Engineer: The target is a thioesterase superfamily protein from Pseudomonadota. Its site sets a glycine-rich helical surface beside a strand, so a binder must cover nonpolar patches while satisfying backbone groups and scattered charges.

The target sequence: MDLLRKAREEGGTVDLNALIEAIPYAKFLGITVDQKGTEITTVLNFEEKLIGNPVLPALHGGVIGALLEMTAIIQLAYDAKGDALPKPIDITVDYLRSGRPIDTYARARVTKHGRRVANVQVEAWQEDRMKPIAAAHGHFLLAPPPESTQDAAG

The starting minibinder: MKIILEVVLSADGVILSIEGKNADGEKGKKILKLMLEQAIDQILFPGLLLFDPNETYHIKIIYDDDSEEPDMPVRVKRTLKLN

This is the structural model for those sequences.
């Protein structure tokens, strides 16, 4: 409640970095948001703890998966102006290449925004946006709008 | 070579199943080890904001590649059980 309300109140612009900082696991992973107008790019800021395979080396696949899921949730929360967080129904992640120990970026595209369910596609990349390291698609259950705020008959 | 690793995560515990085609030998063992490490990652990171311990999650990890390159595509599907 409080984190979504705070993100909404800043002049009609959602403060997505405040939203992420209020989510302990996103903060732990070092996920931040770089927003330019309506374009939202999440950043997984590299730290050595994110390395899952020290021999390659490579990032944890689960961390990249978390980045992709967070990116979808953040995009949907932004589109809903921060009213409530969507719930994932399913998520499919294709890991296309190993994540190198550098920053990782992700961006979502909402392909369908129904009344109760949204379809989202997400890509993650490192150095070349045209060569993603992972891609995801999923279905998300949207929170119902608050009915008590719409009871103005006059 | 094709290896499918499935994990069902629920309140009752974890069920693993493995199916392989042309997966014998040292390469198959190496790939299976990496897929098991990925499965552990998926259990640790099950969709952090909205995890519900009363839900059942299906995680399907697929390696399907004729390539000799060890850095190869893996697909992971995570689904809430609907119906």
């Amino acid at each position: 409640m409080d984190l979504l309300r705070k993100a909404r109140e800043e002049g009609g612009t959602v403060d997505l970095n405040a939203l992420i900082e209020a989510i302990p696991y996103a903060k732990f992973l070092g996920i931040t948001v770089d927003q330019k107008g309506t374009e939202i790019t999440t950043v997984l800021n590299f730290e050595e703890k994110l390395i899952g395979n020290p021999v390659l080396p490579a990032l944890h696949g689960g961390v990249i998966g978390a980045l992709l899921e967070m990116t979808a949730i953040i995009q949907l929360a932004y589109d809903a102006k921060g009213d409530a967080l969507p719930k994932p129904i399913d998520i499919t992640v294709d890991y296309l290449r190993s994540g190198r120990p550098i920053d990782t970026y992700a961006r979502a595209r909402v392909t369908k925004h129904g009344r109760r369910v949204a379809n989202v596609q997400v890509e993650a990349w490192q150095e070349d946006r045209m060569k993603p390291i992972a891609a995801a698609h999923g279905h998300f259950l949207l929170a119902p709008p608050p009915e008590s705020t719409q009871d103005a008959a006059g | 070579m094709k290896i499918i690793l499935e994990v069902v995560l629920s309140a009752d515990g974890v069920i693993l199943s493995i199916e392989g085609k042309n997966a014998d030998g040292e390469k198959g063992k190496k790939i299976l080890k990496l897929m098991l490490e990925q499965a552990i990652d998926q259990i640790l990171f099950p969709g952090l904001l909205l995890f519900d311990p009363n839900e059942t999650y299906h995680i399907k990890i697929i390696y399907d590649d004729d390539s000799e390159e060890p850095d190869m595509p893996v697909r992971v599907k995570r689904t809430l059980k609907l119906n």

Analyst: All structures and binding effects here are computed predictions, not measurements. Initially, the binder's first helix and following loop cover the target's helices, while its fourth strand pairs with target residues I89 to Y95.

Engineer: Do the binder replacements D71→P and R75→E hurt or help binding?

Analyst: They are predicted to hurt, leaving no reliable pose. Binder D71 lies against target S98, and R75 forms a salt bridge with target D94. Glutamate could turn that attraction into repulsion, though the proline may also matter.

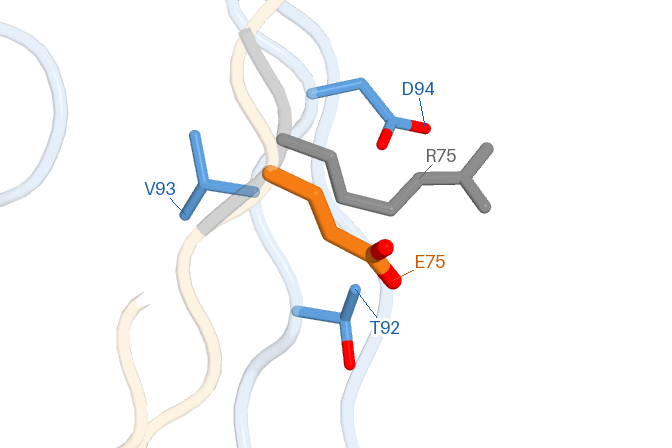
R75→E near target T92, V93 and D94, with old side chains gray, new ones orange and target residues blue. Only one of the repeated predictions is pictured each time, with dashes for its possible hydrogen bonds; the description keeps to bonds found in a majority of the models.

Engineer: Would a design with Q38→H, D41→Y and L48→M beat the running best, still the starting design?

Analyst: Probably not; they come out about even. In the helix, H38 adds contact with target G61, while Y41 trades hydrogen bonds for packing on target H60, G62 and V63. Loop residue M48 exchanges target Y25 for E69. Gains and losses may cancel, and none is kept.

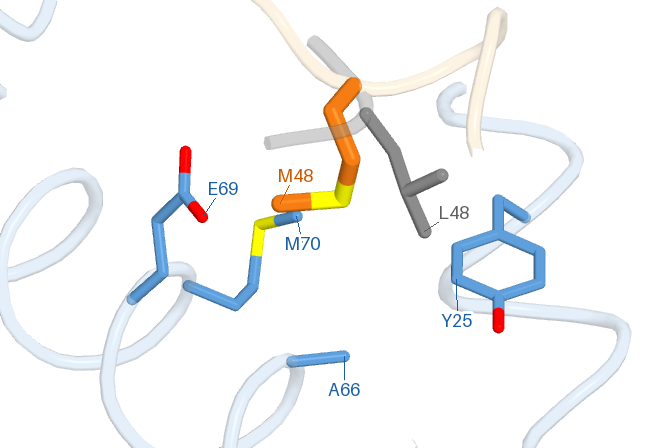
L48→M near target Y25, E69 and M70.

Engineer: Are Q42→Y, D71→Y and R78→E a gain or a loss?

Analyst: A predicted loss, with no dependable placement. Binder Q42 normally hydrogen-bonds to target Y95, and R78 pairs with target E69. Reversing that charge is a plausible cause, but is not isolated.

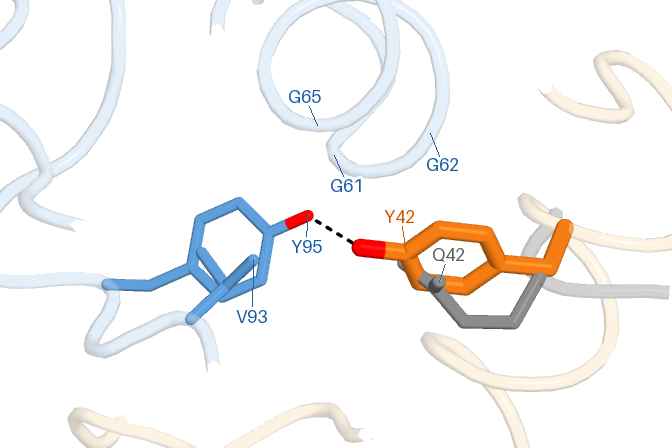
Q42→Y near target G61, G62 and Y95.

Engineer: Say whether Q38→Y with L50→R hurts or helps.

Analyst: It hurts in the prediction, and the pose becomes uncertain. Binder Q38 rests on target Y95 and L50 on target P88. Added bulk or charge might fit poorly there.

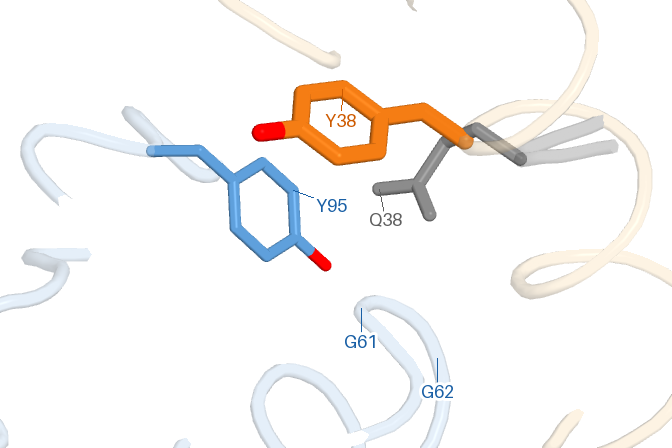
Q38→Y near target G61, G62 and Y95.

Engineer: Would P46→Y with L49→P beat the running best?

Analyst: Most likely yes, by a large margin. Binder P46 only grazes target E69, whereas Y46 hydrogen-bonds to it and covers target G62, G65 and A66. Those tiny residues plausibly leave room for a ring. Binder position 49 moves from target I73 and L85 to Y25, which L50 now reaches too. Credit belongs to the pair, and both carry forward.

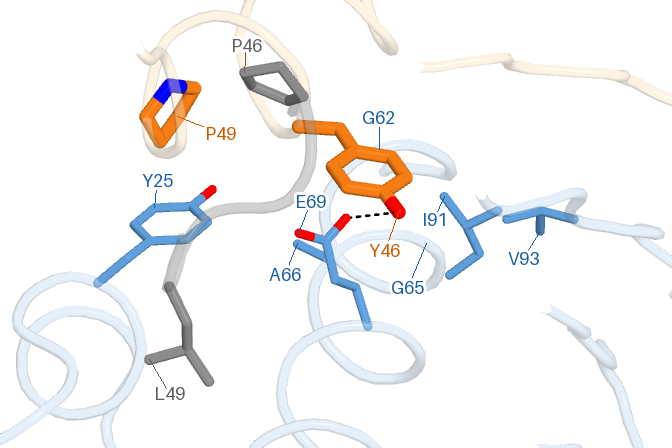
P46→Y and L49→P near target Y25, G65, A66 and E69, with the old binder laid onto the new pose.

Engineer: Gain or loss for S17→N, I40→K and L50→P?

Analyst: Seemingly a large loss, without a trustworthy pose. Binder S17 and I40 have no stable target contacts, while L50 lies against target Y25, A66 and M70. Either the loop's packing or the binder's own fold could suffer.

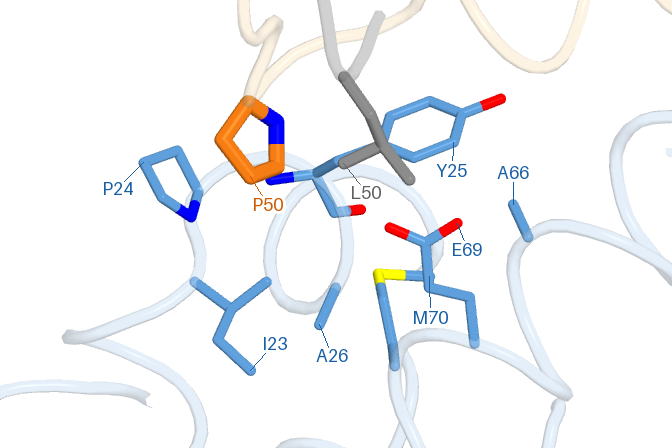
L50→P near target Y25, A66 and M70, with the variant laid onto the earlier pose.

Engineer: Does L50→P with E55→F hurt or help?

Analyst: It is predicted to hurt badly. Binder position 50 loses its packing, and P49 leaves target Y25. On the third strand, E55 only skims target K87 and P88, and F55 finds no lasting partner. The loop seems to disengage.

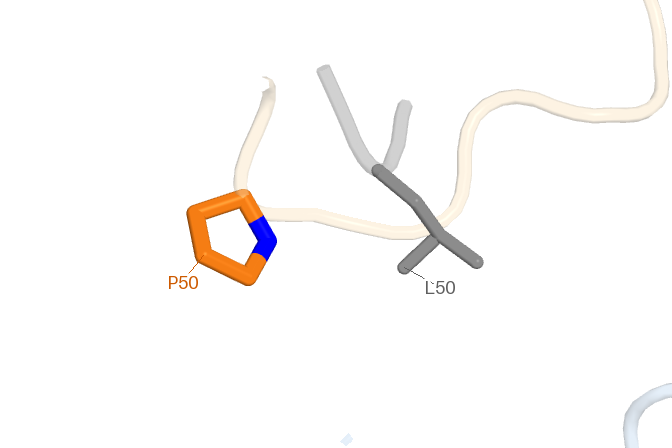
L50→P, with the old binder laid onto the new pose and no target residue close enough to draw.

Engineer: Would L50→P with T56→I beat the running best?

Analyst: Probably not; it falls far short, with no convincing pose. Binder T56 has no regular target contact, so suspicion falls on losing leucine's packing in this setting, though no design tests that alone.

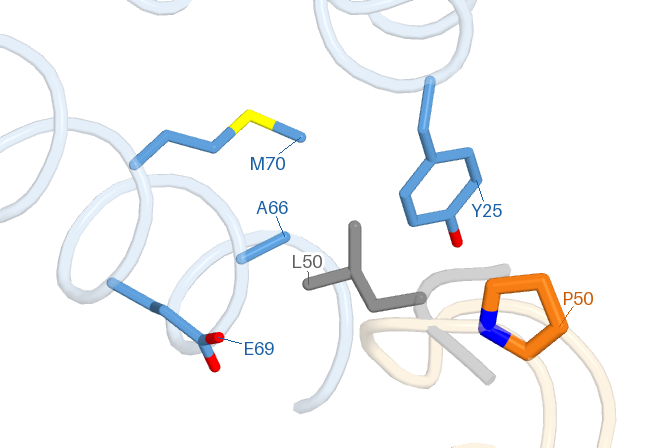
L50→P near target Y25, A66 and M70.

Engineer: In your view, are D41→E, F45→L and L80→E a gain or a loss?

Analyst: Seemingly a loss, and the binder shifts. Its residue 41 abandons hydrogen bonds to target H60, G61 and G62 for one to Y25. Its residue 45 slides from target H60, G62 and V63 toward A66 and M70. Binder E80 approaches target E69, where like charges may repel.

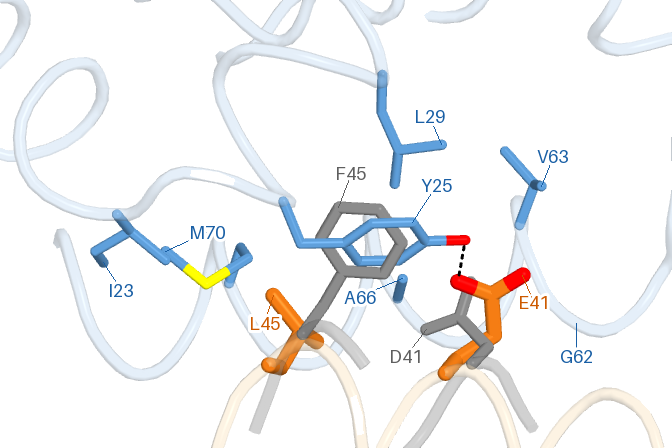
D41→E and F45→L near target Y25, G62 and V63, with the old binder laid onto the new pose.

Engineer: Say whether S10→T, I31→V and E55→F hurt or help.

Analyst: They are predicted to help, and all join the running best. Binder F55 now packs against target P88 and I89, nonpolar partners suited to a ring. Positions 10 and 31 have no steady contacts before or after, but indirect effects remain possible.

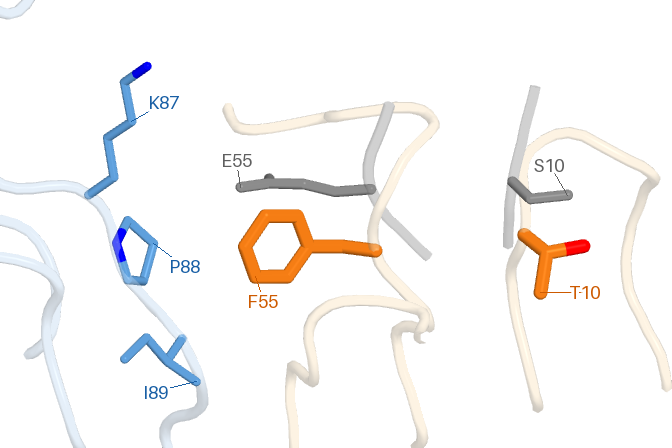
E55→F and S10→T, with target K87, P88 and I89.

Engineer: Would D41→H with P49→V beat the running best?

Analyst: Probably not; it is far worse and cannot be placed reliably. Histidine may not reproduce binder D41's hydrogen bonds to target H60 and the G61 and G62 backbone. Valine could also loosen the loop where P49 meets target Y25.

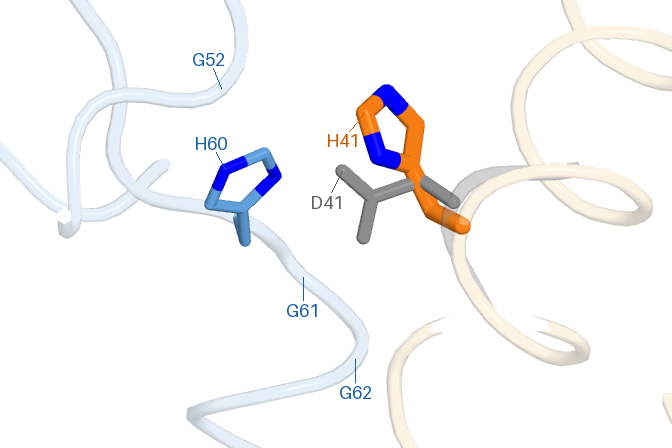
D41→H near target H60, G61 and G62, with the variant laid onto the earlier pose.

Engineer: Gain or loss for F55→N, V74→Y and R75→N?

Analyst: A predicted loss. Binder N55 scarcely reaches target P88, and N75 replaces the salt bridge to target D94 with hydrogen bonds. Binder Y74 keeps the packing on target Y95 and adds a backbone bond, apparently too little compensation.

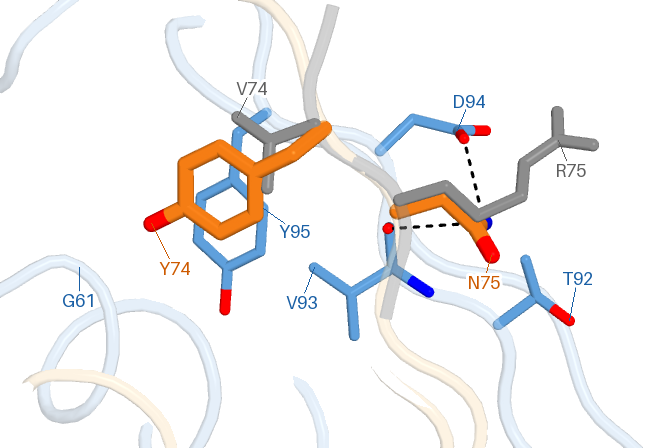
V74→Y and R75→N near target V93, D94 and Y95.

Engineer: Does D41→E with R78→M hurt or help?

Analyst: It hurts greatly in the prediction. Binder E41 retains target H60 and G61 but loses G62. Binder M78 cannot form the salt bridge to target E69, and its backbone partner changes from target I91 to V93. The strand seems to slip, also breaking binder R75's bridge to target D94.

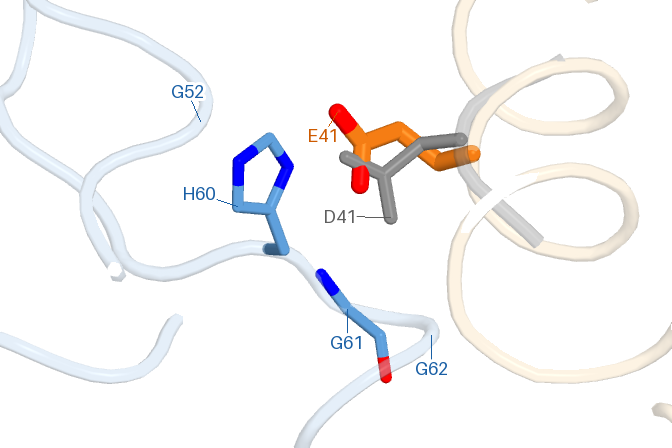
D41→E near target H60, G61 and G62.

Engineer: Would L50→P with P73→R beat the running best?

Analyst: Most likely yes, so both carry forward. Binder P50 keeps only target Y25, while binder L48 gains target E69 and M70. Position 73 makes no stable contact either way. The contacts do not fully explain why this proline succeeds after three failures; the accompanying changes may matter.

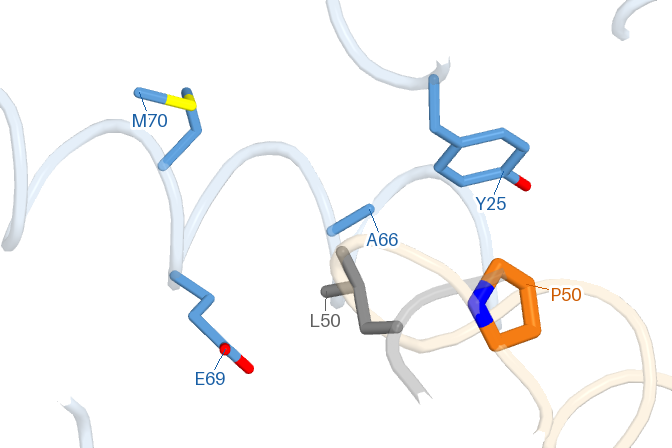
L50→P near target Y25, E69 and M70.

Engineer: Are F45→L, G47→M and P49→F a gain or a loss?

Analyst: Seemingly a large loss. Binder L45 no longer reaches target V63, and M47 loses glycine's faint contacts. F49 gains packing on target Y25, but binder L48 and P50 lose their partners. Replacing glycine and proline may reshape the loop.

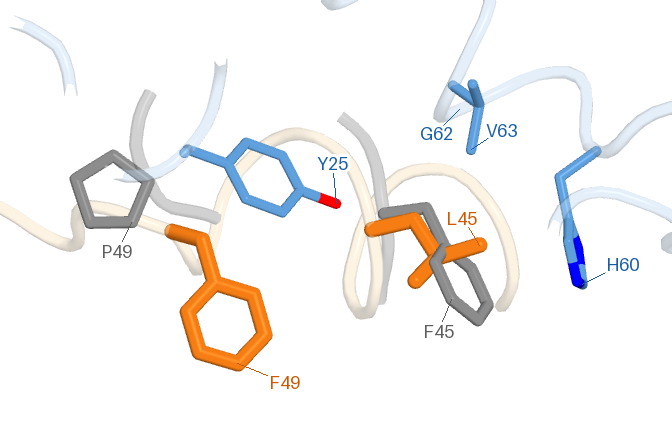
F45→L and P49→F near target Y25, H60 and V63.

Engineer: Say whether F45→L, F55→A and V76→I hurt or help.

Analyst: They are predicted to hurt severely, leaving the pose unresolved. The binder gives up rings that cover target H60, G62, V63 and P88, and grows bulkier beside target Y95. Any of these could contribute.

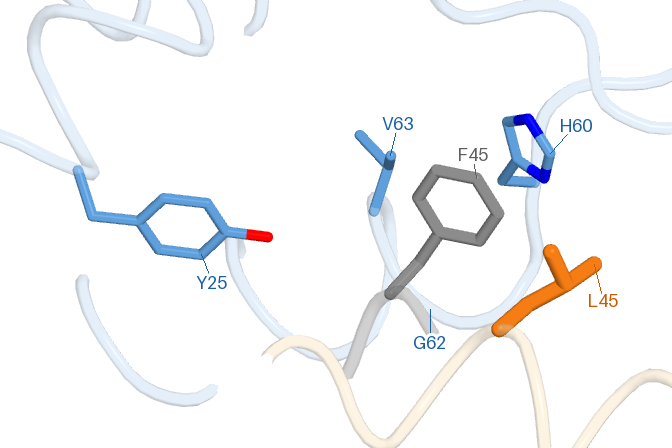
F45→L near target H60, G62 and V63.

Engineer: Would Q42→Y with F55→S beat the running best?

Analyst: Probably not; it falls far short. Binder Y42 packs on target G61 and Y95 but loses glutamine's hydrogen bond, and S55 leaves target P88. Binder D41 and Y46 lose hydrogen bonds too, suggesting that the larger residue 42 disturbs its neighbors.

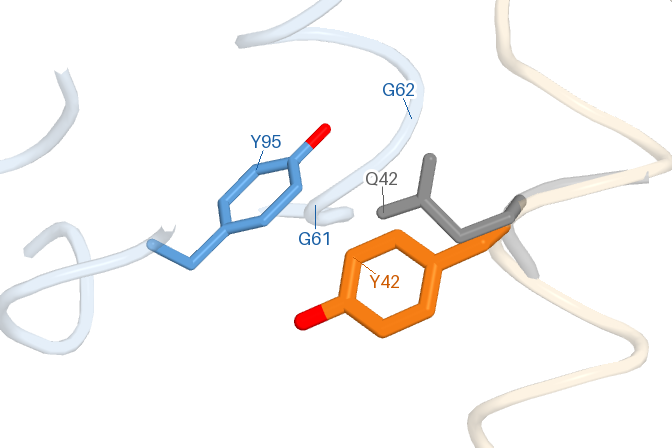
Q42→Y near target G61, G62 and Y95.

Engineer: Gain or loss for Y46→K with L48→G?

Analyst: A large predicted loss. The binder's tyrosine and leucine cover target G62, G65, A66, E69, M70 and V93. Their replacements merely brush target H60 and F28, so the loop appears to lose its hold.

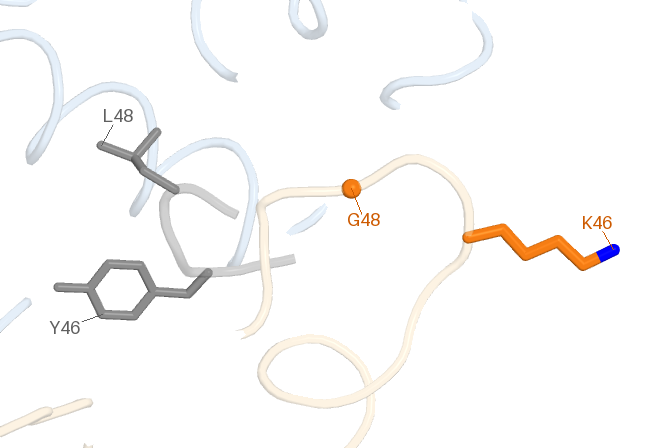
Y46→K and L48→G, with the old binder laid onto the new pose and no target residue close enough to draw.

Engineer: Do Y46→R, L48→I and R78→S hurt or help?

Analyst: They are predicted to hurt. Binder I48 preserves leucine's contacts, and R46 forms a salt bridge to target E69 while S78 surrenders one. Arginine covers much less of the target than tyrosine does, so charge pairing seems a poor substitute for the ring.

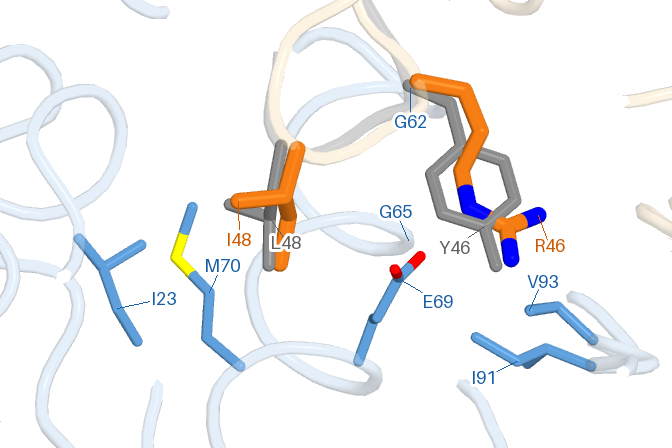
Y46→R and L48→I near target G65, E69 and M70.

Engineer: Which design is best overall?

Analyst: The one combining S10→T, I31→V, P46→Y, L49→P, L50→P, E55→F and P73→R. It has a confident modeled interface and is predicted to bind far better than the start.

Its sequence: MKIILEVVLTADGVILSIEGKNADGEKGKKVLKLMLEQAIDQILFYGLPPFDPNFTYHIKIIYDDDSEEPDMRVRVKRTLKLN

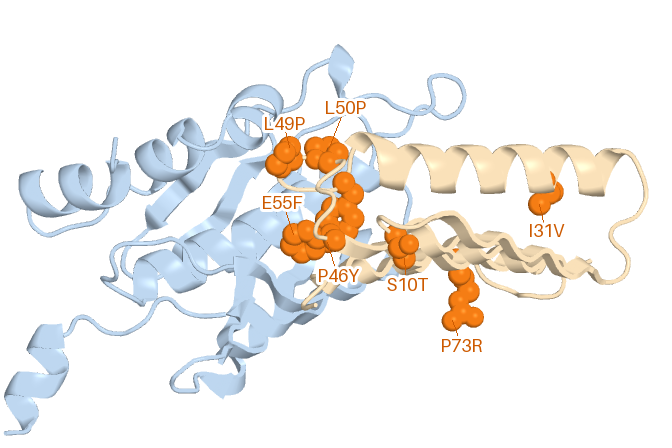
The final complex, with the target pale blue, the binder pale orange and changed side chains as orange spheres.

Engineer: What does this target want from a binder?

Analyst: The predictions favor a strand paired with the target's I89 to Y95 backbone, with binder R75 and R78 meeting target D94 and E69. On the helices, they favor binder F45 over target H60 and V63, and Y46 across the small glycines and alanine, hydrogen-bonded to target E69. Polar binder residues D41 and Q42 supply hydrogen bonds around target H60 and to Y95. Nonpolar binder residues L48, P50 and F55 cover target M70, Y25 and P88 respectively, although P50 depends on context.

Every design here combines replacements, so individual preferences remain inferences. Still, the predictions argue against acidic residues facing the target's acids, removing the binder's rings at 45, 46 or 55, and tyrosine at binder position 42.